Editing an antibody Fv against a bacterial ATP-binding protein

The target was a bacterial ATP-binding protein, or possibly one domain of it: MQQGESLTLEFKSDAKCLPDCDLIAAVVSLANTNGGSLILGVEGSGEVTGLHRKHQSMQGLSAFIANKTTPPVFVEVIGHQLDDCTIAQIIVQKSRQLISTSEDLLQHRRFVVA

The starting Fv, numbered sequentially along each chain, was: VH: EVHLVESGGGLVQPGRSLRLSCAASGFLAIIGSMHWVRQAPGKGLEWVSDINQDGSKTGYADSVKGRFTVSRDNAKNSLYLQMNSLRGEDTAIYYCAKGFTFRPPGRTIHFSVWGQGTTVTVSS VL: DIQMTQSPILLSASVGDRVTITCRASQSIGDDLNWYQQRTNGSPRLLIYAASSLRSGVPSRFSGSGSGTDFTLTINSLQPDDEADYYCQQIDSSNRATFGAGTRLEIK

Predicted starting complex, target first:
Amino acid sequence: MQQGESLTLEFKSDAKCLPDCDLIAAVVSLANTNGGSLILGVEGSGEVTGLHRKHQSMQGLSAFIANKTTPPVFVEVIGHQLDDCTIAQIIVQKSRQLISTSEDLLQHRRFVVA
Amino acid sequence: EVHLVESGGGLVQPGRSLRLSCAASGFLAIIGSMHWVRQAPGKGLEWVSDINQDGSKTGYADSVKGRFTVSRDNAKNSLYLQMNSLRGEDTAIYYCAKGFTFRPPGRTIHFSVWGQGTTVTVSS
Amino acid sequence: DIQMTQSPILLSASVGDRVTITCRASQSIGDDLNWYQQRTNGSPRLLIYAASSLRSGVPSRFSGSGSGTDFTLTINSLQPDDEADYYCQQIDSSNRATFGAGTRLEIK
């Protein structure tokens, strides 16, 4: 294995419809570290539970993520069919710049402005 | 689009050791459990071992417990079977197989992806 | 351990026939029963999972039924490519799997 390089997979359950803030936080975390894939529909234990019915379409997810990150993070989104259910892979490149959520940037500004 | 390829089989004397590898292609191979299943010449399928997603839990058939060790390297998308103290009855084709644990409750693993197998012959 | 008893051991039939293969578990396993096909010199292939669910890509002439202890794989309108060994399999909550001894299906 090449020194200092590893594959990073992060699993997030979507059984209860993963909140947008948690999704964006996970993308930002991957972008600010080594990049990798965020997998929606897999429990931390490795159990496949699939995408919530509200997330069966992945259309617009890349644009949503770009709009919620500063500077924008452009991801690739791939759906995978696993016999009984669908999961989503969100491929996140390591960023050369430190990425913030648009919400974090707003909250940070509040605390700085006294 | 998940493919499994076993390697490391060969002819080996009783009492010796052999290490099998299973290379998986695609990131989906990392998700879920991985299994070793063997088939002796002219015989049926026999489950040998399993390992869960992060490698924290392993299982073994009674016939190999204490002699075989399963491990996985998710950075390399690879599954391994270390086989020590080999016996004639270990002679078989060894397959790796991919299993998923599904929710809701009551759904169990099925082996949806199989490799082509690697042959182990234990003979003096 | 759960034992899986599969019958018949050998089955000979003609193209177009309907055949059945049975599998009996030594204790109730609900519907946690899978069926696999293995052609000569091939790897096993999943046909049926959860007793009756047909895997995507498997021809509809294959079907499974049963629950509890008694399970059946049925092949309607047998085709030449169906010549193979067939295995039932259960897997428990500890991921320990048990296969039946197999049924060899020969085409006359």
């Amino acid at each position: 294995m090449q020194q200092g390089e590893s594959l990073t997979l992060e699993f997030k359950s979507d059984a209860k419809c993963l909140p947008d803030c948690d999704l964006i936080a996970a993308v930002v975390s991957l972008a600010n570290t080594n990049g990798g894939s965020l997998i929606l529909g897999v429990e931390g234990s490795g159990e496949v539970t699939g995408l919530h019915r509200k997330h069966q379409s992945m259309q617009g997810l890349s644009a949503f993520i770009a709009n919620k990150t500063t500077p924008p993070v452009f991801v690739e989104v791939i759906g995978h069919q696993l016999d009984d259910c669908t999961i989503a892979q969100i491929i996140v490149q390591k960023s050369r710049q430190l990425i913030s959520t648009s919400e974090d940037l707003l909250q940070h500004r509040r605390f700085v402005v006294a | 689009e998940v493919h499994l390829v076993e390697s490391g089989g060969g002819l080996v004397q009783p009492g010796r050791s052999l290490r099998l590898s299973c290379a998986a292609s695609g990131f989906l191979a990392i998700i879920g459990s991985m299994h070793w299943v063997r088939q002796a010449p002219g015989k049926g399928l026999e489950w040998v071992s399993d390992i869960n997603q992060d490698g924290s839990k392993t299982g073994y058939a009674d016939s190999v417990k204490g002699r075989f060790t399963v491990s996985r390297d998710n950075a390399k998308n690879s599954l391994y079977l270390q086989m020590n103290s080999l016996r004639g009855e270990d002679t078989a084709i060894y397959y790796c197989a991919k299993g998923f644990t599904f929710r809701p409750p009551g759904r169990t693993i099925h082996f949806s992806v199989w490799g082509q197998g690697t042959t182990v012959t234990v003979s003096s | 351990d759960i034992q899986m008893t599969q019958s018949p051991i050998l089955l000979s039939a003609s193209v177009g026939d309907r055949v059945t293969i049975t599998c009996r578990a030594s204790q109730s396993i609900g519907d946690d029963l899978n069926w696999y096909q293995q052609r000569t010199n091939g790897s096993p292939r999943l046909l049926i999972y959860a007793a009756s669910s047909l895997r995507s890509g498997v021809p509809s002439r294959f079907s499974g039924s049963g629950s509890g202890t008694d399970f059946t794989l049925t092949i309607n309108s047998l085709q030449p490519d169906d010549e193979a060994d067939y295995y039932c399999q259960q897997i428990d909550s500890s991921n320990r799997a048990t296969f039946g001894a197999g049924t060899r299906l020969e085409i006359k």

All structures and binding outcomes described here were predicted by computation, and none was measured.

Heavy F27I+R107E was predicted to impair binding relative to the starting design. Heavy Phe27, in CDR-H1, had rested against target Ile39, His80 and Gln89, while heavy Arg107, in CDR-H3, had no lasting contact. The variant could not be placed reliably on the target. Either losing the aromatic ring or bringing a negative charge toward an acidic surface could have been responsible.

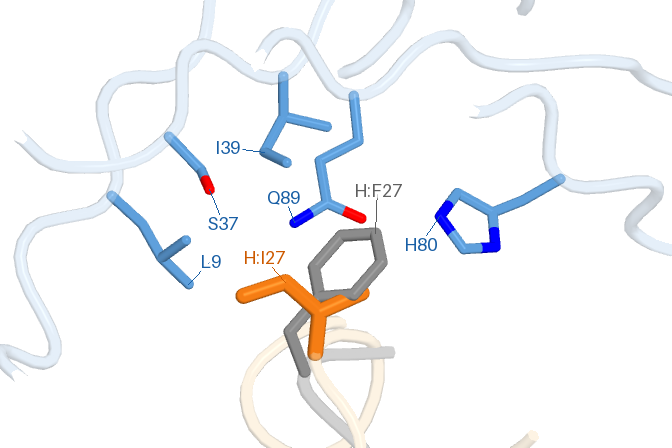
Heavy F27I is shown with the old side chain in gray, the new one in orange, and target residues including Ile39, His80 and Gln89 in blue. Dashes in these pictures mark polar contacts in a single prediction; the description keeps to bonds found in a majority of the models.

Heavy L28Q+I30M, both in CDR-H1, also impaired predicted binding. Heavy Leu28 had lain against target His80 and Leu82, and heavy Ile30 against target Leu9. A polar amide may have suited this largely nonpolar patch poorly, but the variant's placement was uncertain and the edits were not tested separately.

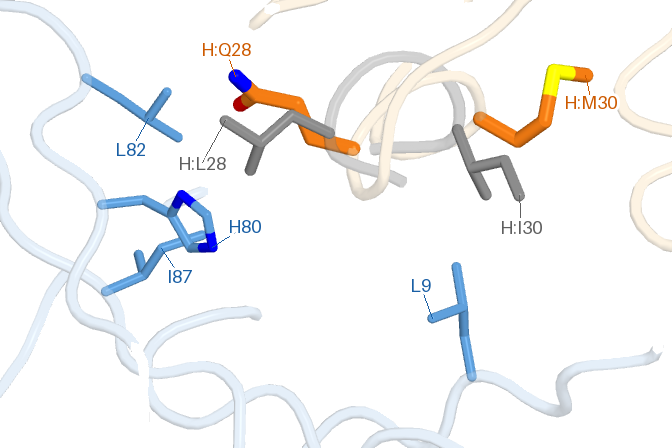
Heavy L28Q+I30M is shown with target Leu9, His80, Leu82 and Ile87.

Heavy T101V + light N95G left predicted binding essentially unchanged and was not kept. In CDR-H3, heavy Val101 retained the threonine's contact with target Glu47 and its main-chain hydrogen bond to target Val48, suggesting that the hydroxyl was dispensable. Light position 95, in CDR-L3, had no persistent contact as either residue.

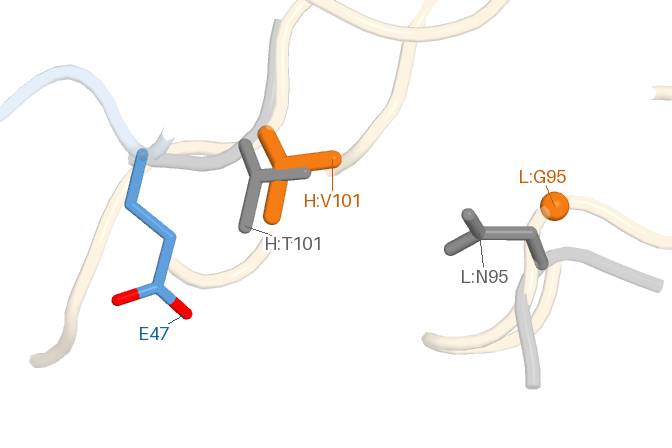
The variant heavy T101V + light N95G is shown near target Glu47.

Heavy R103N was predicted to impair binding severely. In CDR-H3, heavy Arg103 had formed a salt bridge with target Glu47, lain against target Thr49 and made a main-chain hydrogen bond to target Val48. Short, neutral asparagine could supply neither the reach nor the charge, which probably explained why no dependable complex emerged.

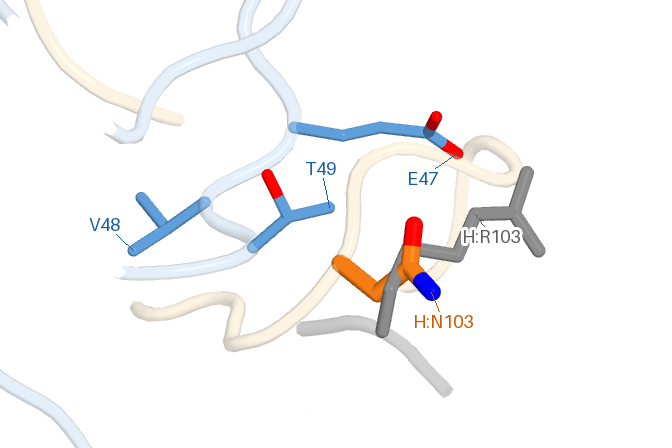
Heavy R103N is overlaid on the earlier design's pose beside target Glu47, Val48 and Thr49.

With heavy G32P, predicted binding was greatly impaired. Heavy Gly32, in CDR-H1, had only grazed target Gly46, so lost contact hardly accounted for the variant's uncertain placement. Proline adds bulk and restricts the backbone, and it may have distorted a loop shape that glycine allowed.

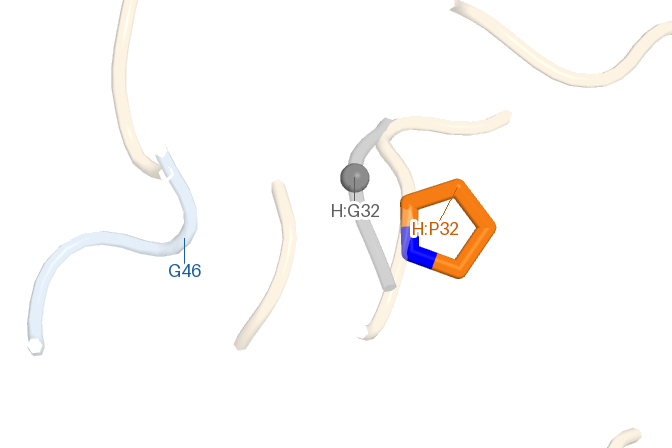
Heavy G32P is overlaid on the earlier design's pose beside target Gly46.

Heavy F27R+R103T was expected to impair binding strongly. It put a charge where heavy Phe27 had met target Ile39, His80 and Gln89, and removed the charge with which heavy Arg103 had paired with target Glu47. No reliable arrangement was found. Given the asparagine result, losing heavy Arg103 might have been enough by itself.

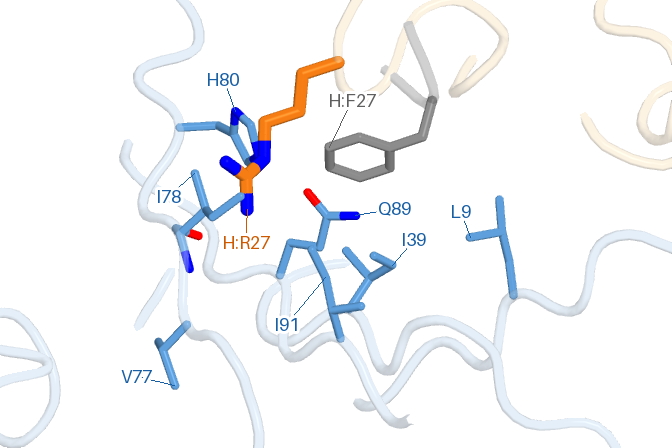
Heavy F27R is overlaid on the earlier design's pose among target residues including Ile39, His80 and Gln89.

Heavy I30V+T101V made little difference to predicted binding, and the starting design remained the running best. The smaller heavy Val30 lost steady contact with target Leu9, while heavy Leu28 gained contact with target Ile87, perhaps in compensation. Heavy Val101 again preserved the threonine's interactions.

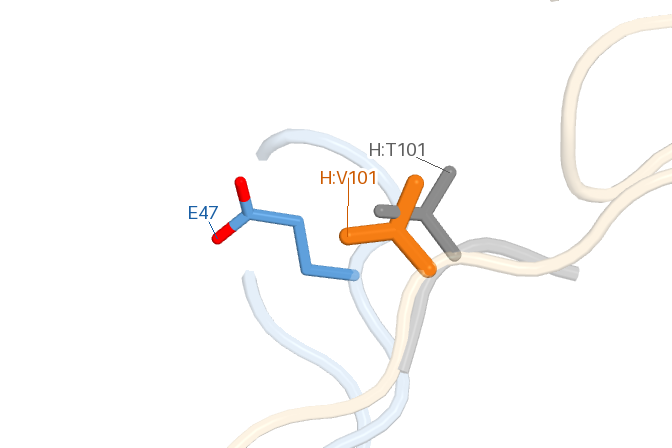
Heavy T101V is shown with target Glu47.

Heavy I31L was predicted to impair binding sharply. Heavy Ile31, in CDR-H1, had fitted against target Phe11 and Val42, and with leucine the complex could no longer be modelled with confidence. Since these side chains share size and hydrophobicity, the position of the branch probably mattered.

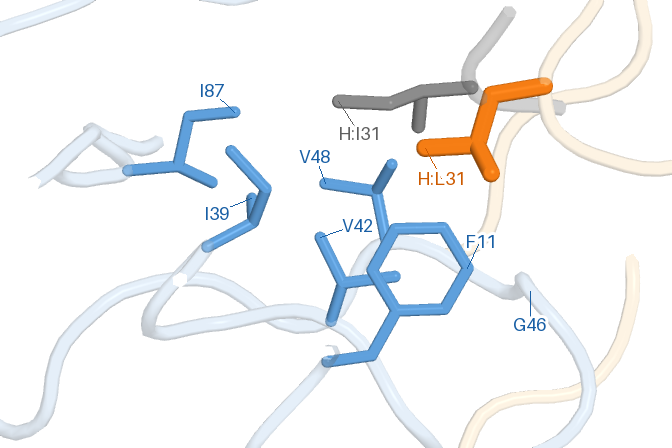
Heavy I31L is shown among target residues including Phe11 and Val42.

For heavy R103Q, the predicted impairment was again large, and the binding geometry was left unresolved. Glutamine reaches further than asparagine but still cannot form a salt bridge with target Glu47. This strengthened the inference that a polar side chain was insufficient here without the positive charge.

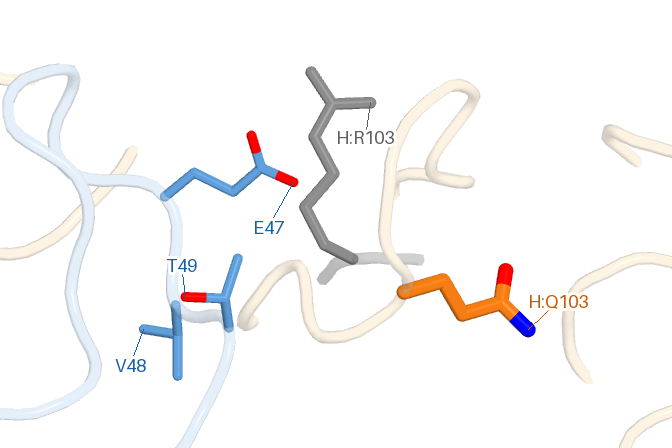
Heavy R103Q is shown with target Glu47, Val48 and Thr49.

Heavy I30L+H110R was predicted to improve binding and became the running best. Heavy Leu30 maintained the contact with target Leu9. In CDR-H3, heavy His110 had touched and hydrogen-bonded to target Asp83, and arginine replaced these interactions with a salt bridge. The new charge pair was a plausible source of the gain, although neither edit was tested alone.

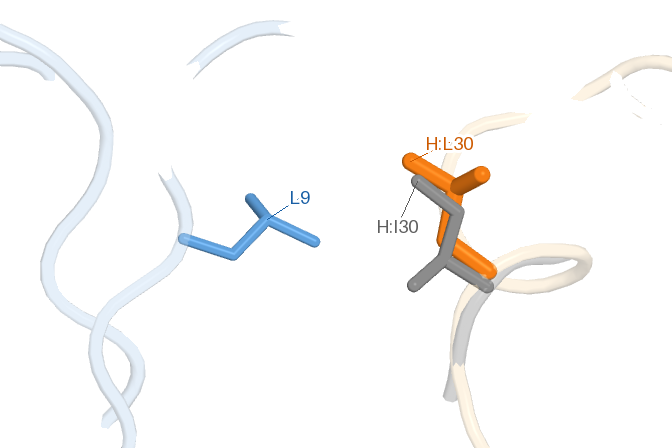
Heavy I30L is shown with target Leu9.

Added to that design, heavy L28H+R103Y+S112T greatly impaired predicted binding. Heavy Arg103 had by then been pairing with both Glu43 and Glu47 of the target, which neutral tyrosine could not do. Heavy Leu28 had contacted target His80 and Leu82, and heavy Ser112, in CDR-H3, had just brushed target Asp83. The variant had no trustworthy placement. Its outcome matched the other losses of heavy Arg103, though the accompanying edits may have contributed.

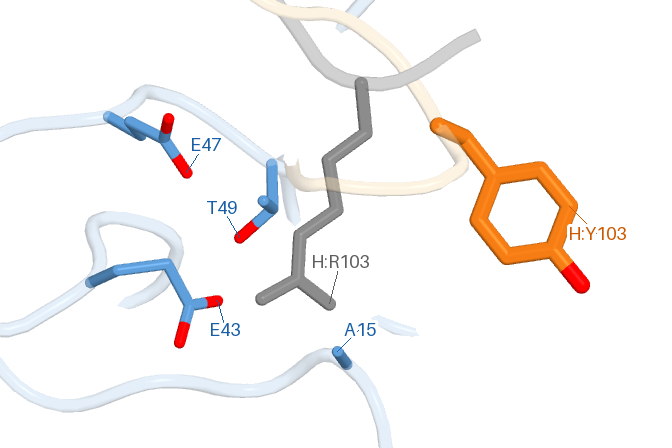
Heavy R103Y is shown with target Ala15, Glu43, Glu47 and Thr49.

Heavy F100Y+P104R, both in CDR-H3, improved predicted binding and was carried forward. Heavy Tyr100 lay against target Leu82 as phenylalanine had, and heavy position 104 made no stable contact before or after. Nearby, heavy Phe102 gained contact with target Asp83, and heavy Arg103 gained a backbone hydrogen bond to target Glu47. Replacing proline may have let the loop settle differently, or the added charge may have suited the acidic surface, but the edited residues' own contacts did not explain the gain.

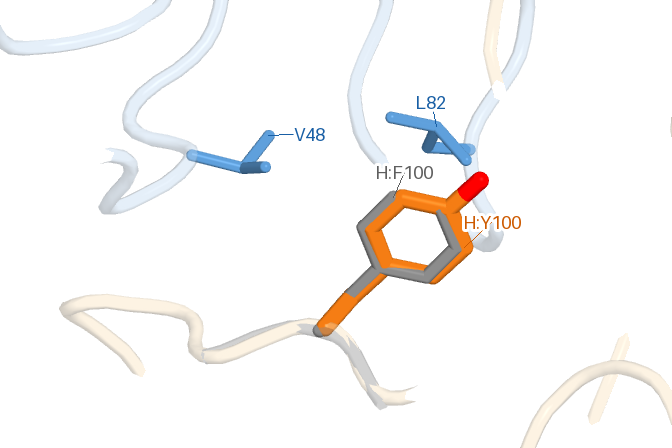
Heavy F100Y is shown with target Val48 and Leu82.

Heavy F27S+I31L+F102Y was predicted to impair binding. Heavy Ser27 only skimmed target Ile78, His80 and Gln89, and heavy Leu31 touched target Phe11 in place of Val42. In CDR-H3, heavy Tyr102 gained a hydrogen bond to target Asp83 but lost the phenylalanine's contacts with target Leu82 and Cys85. Heavy Tyr100 reached target Val48, while heavy Arg103 lost its backbone bond to target Glu47. Lost nonpolar packing probably outweighed the gains, though no single edit could be blamed.

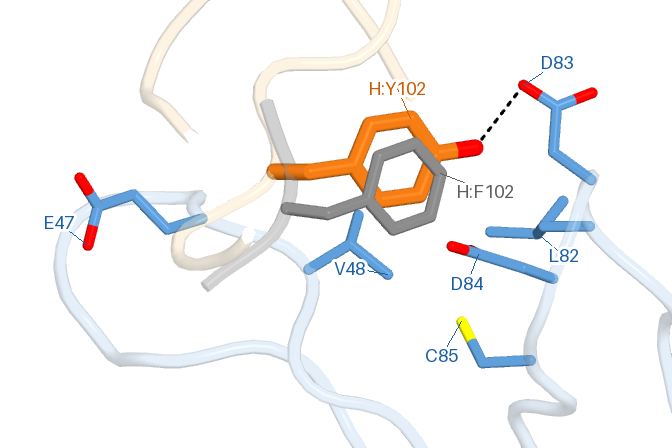
Heavy F102Y is shown among target residues including Val48, Leu82, Asp83 and Cys85.

Light R55K, in CDR-L2, was predicted to improve binding and joined the running best. Lysine kept the arginine's salt bridge with target Asp83. Light Tyr49, a framework residue, gained packing against target Asp84, while the backbone bond between heavy Arg103 and target Glu47 disappeared. The more compact charged group may have fitted better, although these small shifts offered no firm explanation.

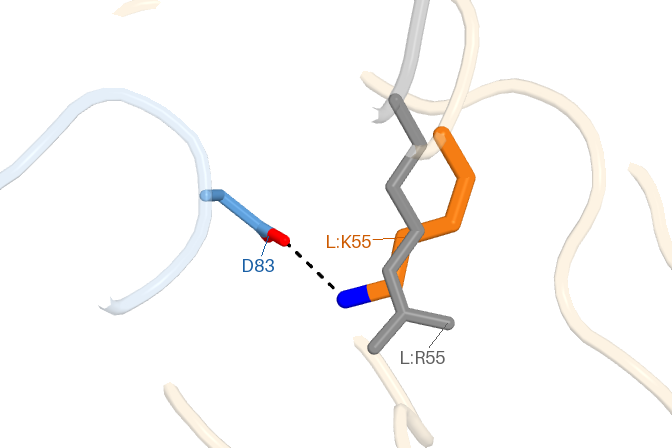
Light R55K is shown with target Asp83.

Predicted binding was impaired by heavy F27I+L30I. Heavy Ile27 touched target Leu9 but gave up the ring's contacts with target Ile39, His80 and Gln89, while heavy position 30 stayed against target Leu9. Heavy Arg103 regained its backbone bond to target Glu47, and light Tyr49 lost its packing against target Asp84. Loss of the ring was the likelier cause, though it was not isolated.

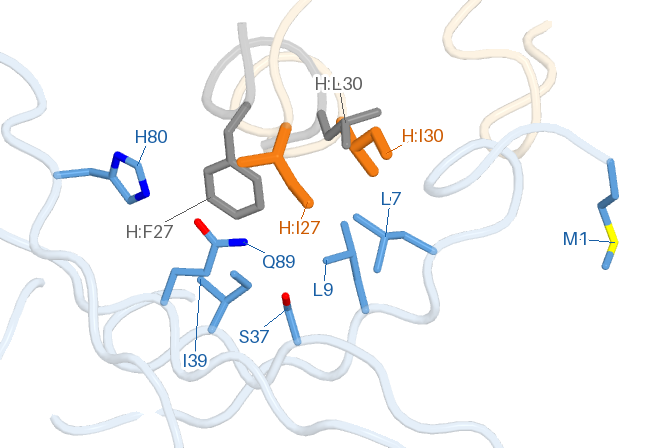
Heavy F27I+L30I is shown among target residues including Leu9, Ile39, His80 and Gln89.

Heavy L28V+P105G+I109K was predicted to improve binding and was kept. Heavy Val28 still met target His80 and Leu82. In CDR-H3, heavy Gly105 gave up the proline's contact with target Asp84, and heavy position 109 remained without a steady partner. Elsewhere, heavy Phe27 gained contact with target Leu9, heavy Thr101 with target Glu47, and heavy Arg104 with target Cys85, while light Tyr49 lost its hydrogen bond and packing with target Asp84. A more flexible, more positive loop may have adapted better to the surface, but the credit belonged to the edits jointly.

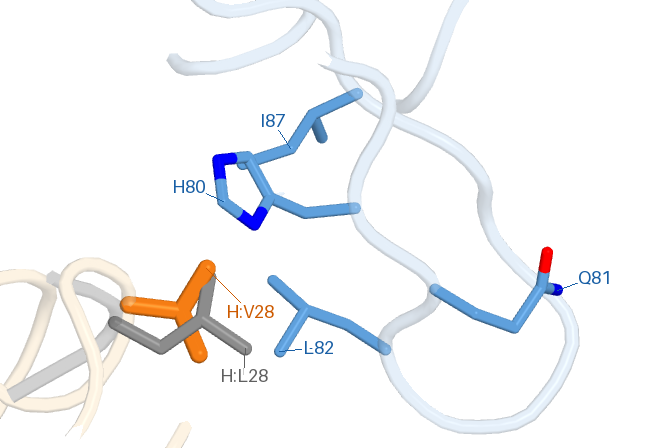
Heavy L28V is shown with target His80, Gln81, Leu82 and Ile87.

The best design overall combined heavy L28V+I30L+F100Y+P104R+P105G+I109K+H110R with light R55K. It had a confidently modelled interface and was predicted to bind far better than the start: VH: EVHLVESGGGLVQPGRSLRLSCAASGFVALIGSMHWVRQAPGKGLEWVSDINQDGSKTGYADSVKGRFTVSRDNAKNSLYLQMNSLRGEDTAIYYCAKGYTFRRGGRTKRFSVWGQGTTVTVSS VL: DIQMTQSPILLSASVGDRVTITCRASQSIGDDLNWYQQRTNGSPRLLIYAASSLKSGVPSRFSGSGSGTDFTLTINSLQPDDEADYYCQQIDSSNRATFGAGTRLEIK

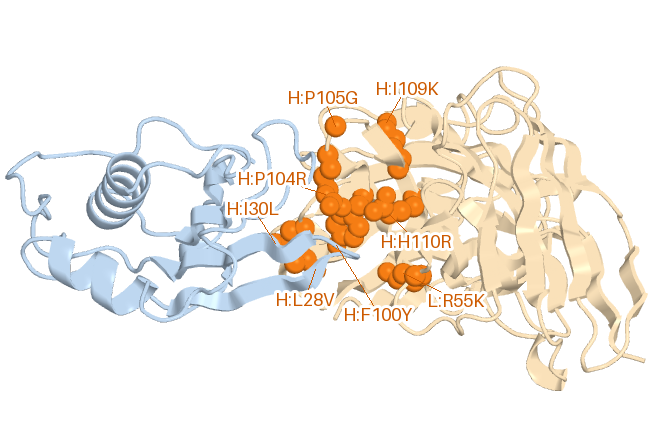
The whole final complex is shown with the target in pale blue, the binder in pale orange and the side chains that differ from the start as orange spheres.

Taken together, the predictions favored nonpolar side chains of the proper shape against the target's strands. These were an aromatic ring at heavy position 27 over target Leu9, Ile39, His80 and Gln89, valine or leucine at heavy 28, and isoleucine at heavy 31 beside target Val42. Heavy Tyr100 and Phe102 covered target Leu82, and heavy Gln53, never edited, met target Phe11. Heavy position 30 appeared more tolerant of aliphatic substitutions, and heavy 101, which bonded through its backbone, accepted threonine or valine.

Against the target's acidic loops, the predictions favored positive charge. The clearest case was heavy Arg103, paired with target Glu43 and Glu47, since every variant lacking it fared far worse. In the final model, heavy Arg110 and light Lys55 paired with target Asp83, heavy Arg104 with target Asp84, and heavy Arg107 with target Glu47. The changes to avoid were neutral residues at heavy 103, proline at heavy 32, leucine at heavy 31 and, on the evidence of combined edits only, loss of the ring at heavy 27 or a polar side chain at heavy 28.